Interviewer: What stands out most where this binder lands?

Designer: An arginine at the end of a target strand. It puts a positive charge beside a mostly greasy surface, so an acid on the binder is a natural partner. The target is a bacterial NADP-dependent oxidoreductase domain, and the binder is a 93-residue miniprotein.

Interviewer: Give me both starting sequences.

Designer: The target reads: MTPDGLRRGVEANLRSLGVDRIDVVNLRMGDRGHTDASVAEPLETLLALRDEGLIRHLGVSNVSAEQVAEARTIAPIACVQNMYNVAARDDDPLVDACAEAGIAYVPFFPVGGFRPVTAERMDAIAARHDATVPQVALAWLLARSPNILPIPGTGSLAHLAENVAAGGLRLTDAELASLA
The starting binder, our first baseline, reads: MARLEAQAAVELPDGRYAALAFRIIREDEPPLPAIAVKDRDTGEITLFYQSGDLDIEVTVPSKRFRRFFEEGLEMLEDGEPVRVAVDDDDDDD

Backbone model:
Amino acid sequence: MTPDGLRRGVEANLRSLGVDRIDVVNLRMGDRGHTDASVAEPLETLLALRDEGLIRHLGVSNVSAEQVAEARTIAPIACVQNMYNVAARDDDPLVDACAEAGIAYVPFFPVGGFRPVTAERMDAIAARHDATVPQVALAWLLARSPNILPIPGTGSLAHLAENVAAGGLRLTDAELASLA
Amino acid sequence: MARLEAQAAVELPDGRYAALAFRIIREDEPPLPAIAVKDRDTGEITLFYQSGDLDIEVTVPSKRFRRFFEEGLEMLEDGEPVRVAVDDDDDDD
């Protein structure tokens, strides 16, 4: 990801969609071409595009708490998108810090791959609600913090339907405790 | 403007939201899978997808996109939505 590449990427997406502005652009960091590098240069590039009126809000994705802190010294951050689920809780402090700061937290949640004990608990809860395991996982996320926005990272229709159905699912306090 | 291609649609349980999975077809590049969600209370349609190192969210007021969305919902309801049966997409973070 280079400054010219990011600018061309944003401009190409504006043309593809036929719009003058993108409402939210997240900068994704990580090993898919980049590692735990500073967010400064790429984020300053996106900030320039925001100042030009091409982007309304900026976010960051696949970032550490330190990279979020760095990002906030550079630009207003509307959201943080990271991997987070009932079995992957390293971001618990960041979720809470984002809530206090008015920053949305967008968990990327892969379907499947739970450890056996968690999978058994999830299966039992799903059966009681006549729901799927992904639906229970998303209901847990919605109960975890009010600033969580569980937007899927894929275009799968099955995931979309499950995500929305989970919005009406309410886990009991006992169920939430069993997944703590 | 790129060509848009509807893939599947669903009415969400509370009747407030409808959603369309679609692809953004670009010249000389792979198609981008995307999701659009309509909030029937406000009439706003928001789309979400990933493009390179960027996650993209746009609230789309254009008449052309709105027509595409509504035609996609109608066409897929009439022909029954194609359920996503390819589990590999679900496992690819």

Interviewer: Which residues matter here, and how solid is the evidence?

Designer: The arginine is the target's R28, and the binder's D55 forms a salt bridge with it. D55 sits in the binder's strand 5, which runs along the target's D23 to N26. Nearby, the binder's Y49 and S51 hydrogen-bond to the target's N13. All of this is computed: the structures are models and the binding outcomes are estimates, with nothing measured in a lab.

Interviewer: Start with S to D at position 51, in strand 4, plus G to A at position 72, in helix 1. Is that pair something I'd regret ordering, binding-wise?

Designer: Not really; predicted binding is about unchanged, so the baseline stays. S51 hydrogen-bonds to the target's N13, and D51 keeps that bond while also resting against N13. Position 72 has no steady target contact either way. The modelled salt bridge from D55 to R28 drops out, yet the ranking hardly moves.

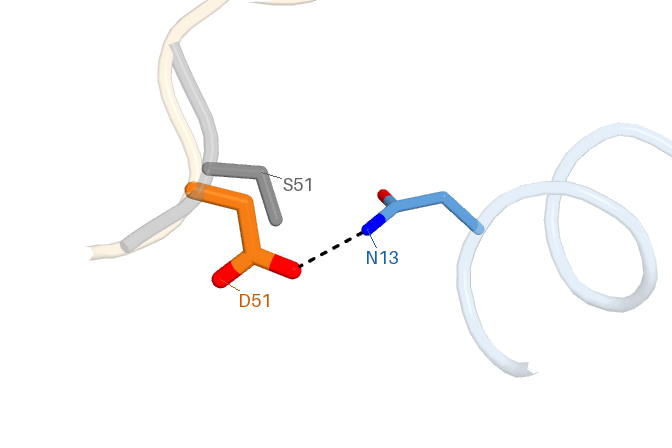
S to D at position 51 beside the target's N13, with the old side chain gray, the new one orange and the target blue. Throughout, dashed lines are the polar contacts of just the one model drawn; the discussion ignores those that don't recur across predictions.

Interviewer: Next, Y to E at position 49, in strand 4, with E to D at position 57, in strand 5. Categorise the mutant: affinity-enhancing, affinity-reducing or affinity-neutral.

Designer: Affinity-reducing, and by a large predicted margin; the baseline stays. Y49 hydrogen-bonds to the target's N13 and lies against N13 and L17, while E57 pairs through its backbone with D23 and V24. The mutant has no reliable modelled pose, so its contacts can't be read. Swapping a large aromatic for a charge beside L17 is a likely factor, but the two replacements aren't separated.

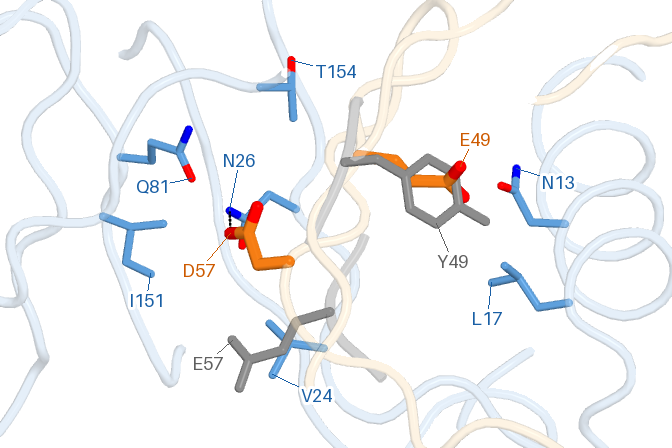
Y to E at position 49 and E to D at position 57, with target residues including N13, L17 and V24.

Interviewer: Any binding penalty from I to Y at position 35, in strand 3, together with F to Y at position 48, in strand 4?

Designer: Yes, a predicted penalty, so the baseline stays. I35 touches the target's T154 and G155; Y35 shifts to P152 and G155 and adds a hydrogen bond to the backbone of P152. Y48 still covers I151, as F48 does. Elsewhere, the binder's M1 loses L17 and A2 loses its backbone bond to S16. Those losses may outweigh the new bond, though the contacts don't say which replacement causes them.

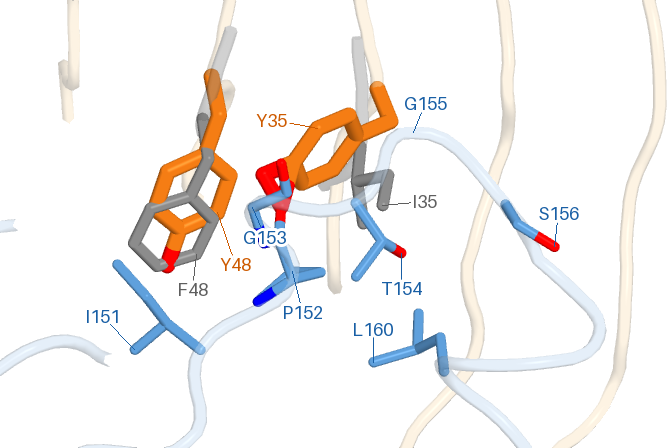
I to Y at position 35 and F to Y at position 48, near the target's I151, P152 and G155.

Interviewer: With A to I at position 2, in the first loop, and F to E at position 48, does the mutant still hold onto the target as well as before?

Designer: No, it's predicted to hold on less well, and the baseline stays. A2 pairs backbone to backbone with the target's S16; I2 still touches S16 but loses that bond. F48 covers the target's I151, whereas E48 makes only faint contact with I151 and P152. A charged side chain probably suits that greasy patch poorly, but position 2 may share the blame.

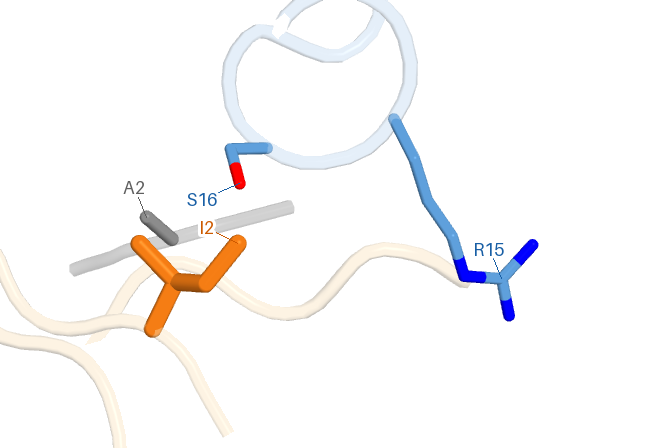
A to I at position 2, near the target's R15 and S16.

Interviewer: Now P to V at position 13, in a loop, and D to Y at position 93, the binder's last residue. Would I regret ordering that one, binding-wise?

Designer: Probably; predicted binding gets worse, and the baseline stays. Both P13 and V13 sit against the target's V164, and position 93 has no steady contact before or after. The whole pose shifts, though, and A2 comes away from S16. The local contacts don't explain why.

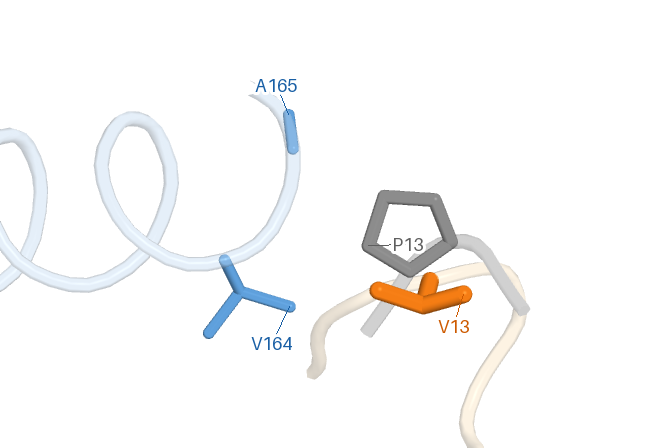
P to V at position 13, near the target's V164 and A165.

Interviewer: Take A to K at position 2 and A to G at position 19, in strand 2. Enhancing, reducing or neutral for affinity?

Designer: Affinity-reducing, by prediction; the baseline stays. K2 loses the backbone bond that A2 makes to the target's S16 and hardly meets that residue. A19 rests on the target's L160, while G19 has only a trace of that contact. Glycine offers less greasy surface to a leucine, which may contribute, but again the pair is tested together.

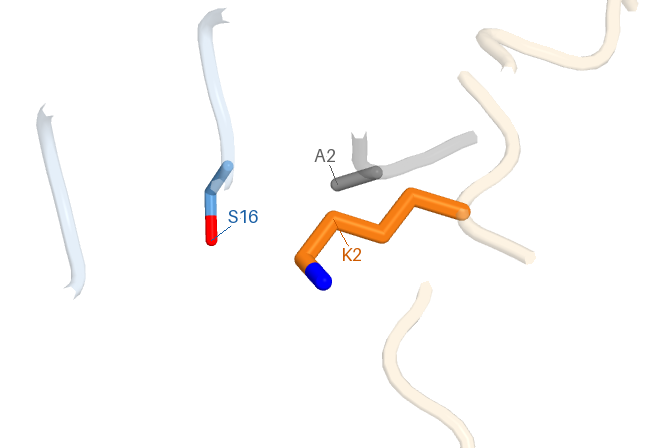
A to K at position 2, beside the target's S16.

Interviewer: E to K at position 57, plus D to N at position 90, in the tail. Any binding penalty?

Designer: None, and no bonus either: the prediction is about level, so the baseline stays. K57 keeps the backbone bonds to the target's D23 and V24 and still covers V24. Position 90 has no steady contact in either version. The flipped charge probably costs little because the backbone does the pairing at position 57.

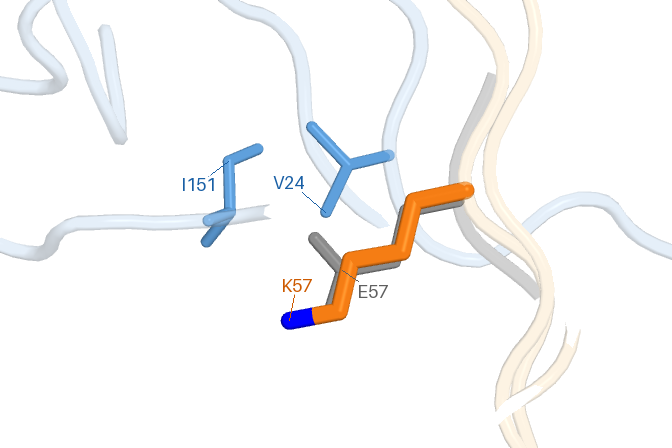
E to K at position 57, with the target's V24 and I151.

Interviewer: And L to V at position 12, in a loop, with E to D at position 57? Does that mutant hold on as well as the baseline?

Designer: No, less well in the prediction, and the baseline stays. L12 sits on the target's V164, but the shorter V12 has no steady contact. D57 keeps everything E57 has with D23 and V24. The pose also moves, costing M1 its contact with L17 and V10 its contact with L157. Losing greasy reach at position 12 is a plausible reason, not an isolated one.

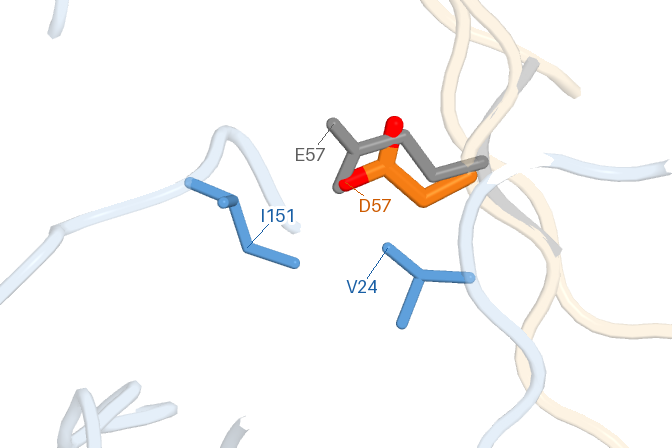
E to D at position 57, with the target's V24 and I151.

Interviewer: Here's S to D at position 51 again, now with P to Q at position 61, in a loop. Something I'd regret ordering?

Designer: No, it improves predicted binding, and this mutant becomes the baseline, carrying D51 and Q61. D51 keeps the hydrogen bond to the target's N13, and Q61 has no steady contact, just like P61. The binder's L54 gains G9 and T59 gains a bond to D23, but M1 and V58 both lose L17. The contacts don't clearly explain the gain, and neither replacement can claim it.

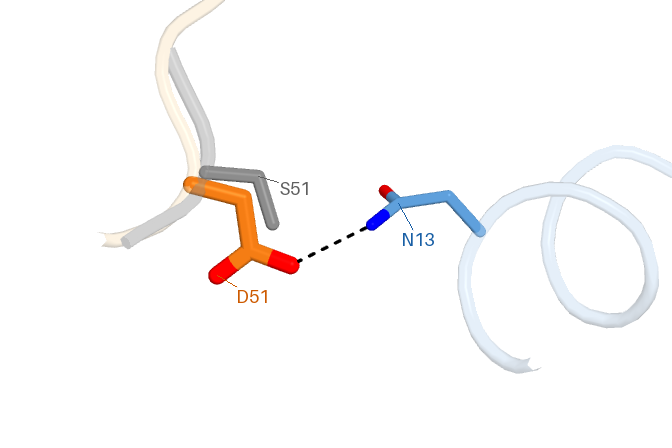
S to D at position 51, beside the target's N13.

Interviewer: On that new baseline, Y to P at position 49 and E to L at position 57. Which category?

Designer: Affinity-reducing, with a large predicted drop; the baseline stays. As with the earlier glutamate at position 49, the model finds no dependable pose. Proline has neither the aromatic ring nor the hydroxyl that tyrosine offers the target's L17 and N13, so position 49 is a reasonable suspect. L57 comes along with it, so the cause stays open.

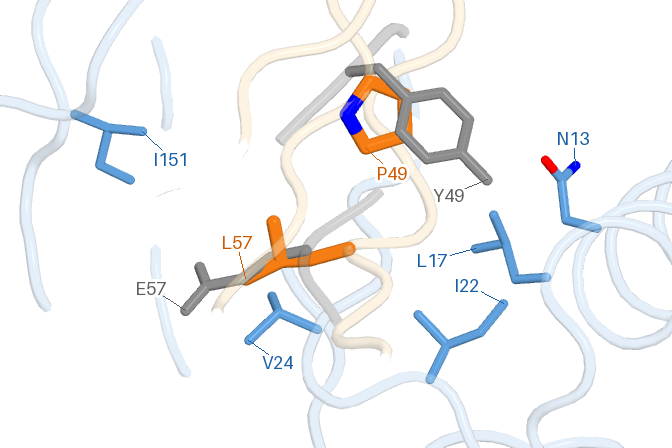
Y to P at position 49 and E to L at position 57, laid onto the earlier design's pose near the target's N13, L17 and V24.

Interviewer: A to K at position 21, in strand 2, and D to E at position 55, the partner of the target's R28. Any penalty?

Designer: None; it's a predicted bonus, and the baseline now also carries K21 and E55. A21 has no steady contact, while K21 lies along the target's L157. E55 keeps the salt bridge to R28 and the bonds to N26 and S61, then adds one to Q81. Glutamate is longer than aspartate with the same charge, which probably helps it reach more partners. The pair shares the credit.

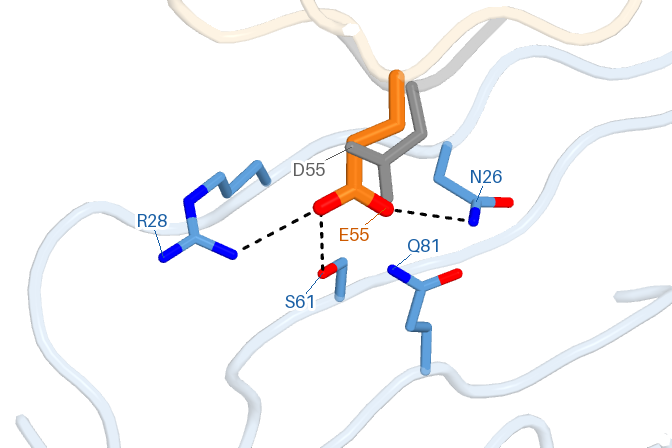
D to E at position 55, among the target's N26, R28, S61 and Q81.

Interviewer: Try E to R at position 57 with D to A at position 91, in the tail. Does it still hold on as well?

Designer: Yes, just as well, by prediction, so the baseline stays. R57 keeps the backbone pairing with the target's D23 and V24, much as lysine does there. Position 91 has no steady contact either way. E55 loses its bond to Q81, without a visible cost in the ranking.

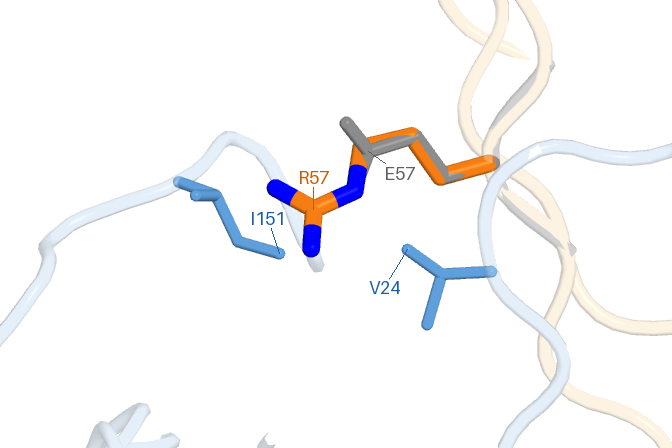
E to R at position 57, with the target's V24 and I151.

Interviewer: What about A to L at position 19 and E to N at position 55? Would I regret that order?

Designer: Probably; predicted binding gets far worse, and the baseline stays. N55 still bonds to the target's N26, S61 and Q81, but the salt bridge to R28 is gone. Asparagine carries no charge, so that loss is a likely contributor. L19 also loses the faint contacts A19 has with L157 and L160, so the blame may be split.

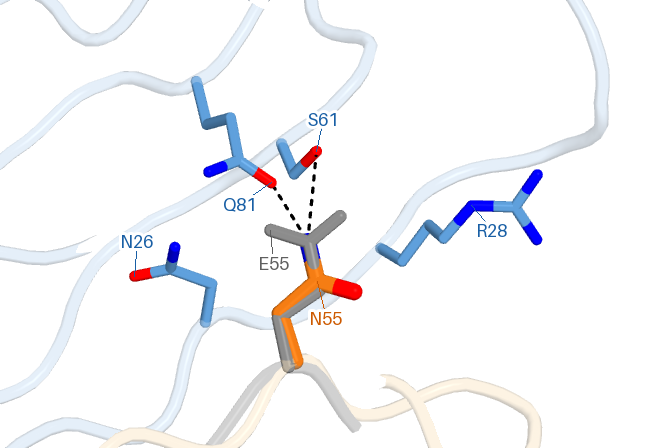
E to N at position 55, among the target's N26, R28, S61 and Q81.

Interviewer: L to H at position 54, in strand 5, and F to W at position 65, in helix 1. Categorise it.

Designer: Affinity-reducing, strongly so in the prediction; the baseline stays. L54 nestles among the target's G9, V10 and V25. H54 meets L6, G9 and V25 instead, and its more polar ring probably fits that greasy pocket less well. W65 stays on L17 and even adds a hydrogen bond to its backbone, so the visible contacts there don't account for the drop.

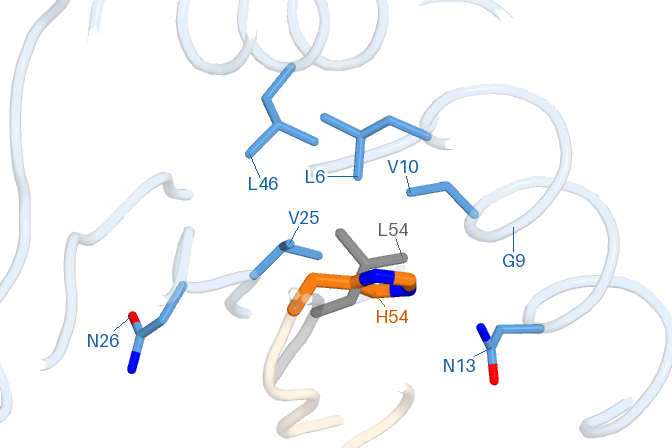
L to H at position 54, among the target's L6, G9, V10 and V25.

Interviewer: And K to N at position 21 with I to D at position 56, in strand 5? Any penalty?

Designer: Yes, a large predicted one, and the baseline stays. N21 gives up the target's L157 for a faint brush with G155. I56 rests on N13, while D56 turns up against I22, where a charge beside a greasy side chain is probably unwelcome. Y49 also loses its bond to N13. The two replacements aren't separated.

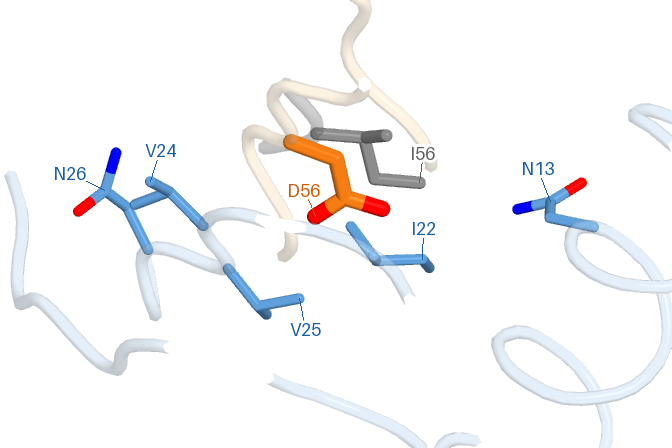
I to D at position 56, near the target's N13, I22 and V24.

Interviewer: So which design comes out on top?

Designer: The baseline with K21, D51, E55 and Q61, which is predicted to bind better than the starting design. Its sequence is: MARLEAQAAVELPDGRYAALKFRIIREDEPPLPAIAVKDRDTGEITLFYQDGDLEIEVTVQSKRFRRFFEEGLEMLEDGEPVRVAVDDDDDDD

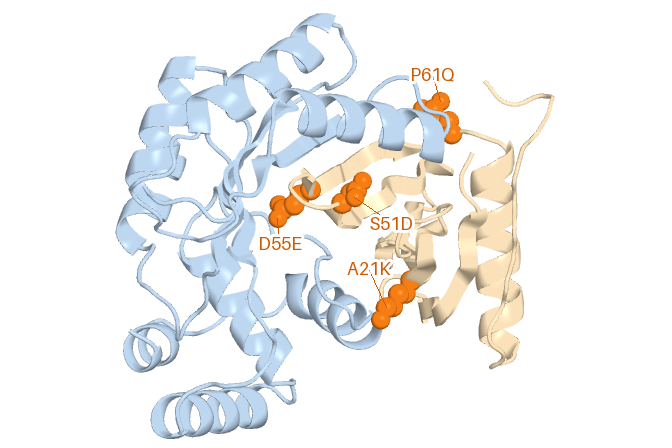
The whole final complex, target pale blue and binder pale orange, with the side chains that differ from the start as orange spheres.

Interviewer: What, then, does this target want from a binder?

Designer: The predictions favor a strand laid along the target's D23 to N26, with a long acid at position 55 to meet R28, N26, S61 and Q81. They favor greasy side chains at 54 and 56, and tyrosine at 49 for N13 and L17. Position 57 tolerates glutamate, lysine or arginine, since its backbone does the pairing. Around the edge, they lean towards leucine at 12, phenylalanine at 48, lysine at 21 and the small alanine at 2. Aspartate at 51 keeps the N13 bond, but its benefit is unsettled: it's level in one pairing and better in another.

Interviewer: And what should a designer avoid?

Designer: Losing the charge at 55, putting polar or charged groups at 54 or 56, and replacing the tyrosine at 49 with glutamate or proline. Each of those appears only in paired mutants, so treat them as strong suspicions, not proven causes.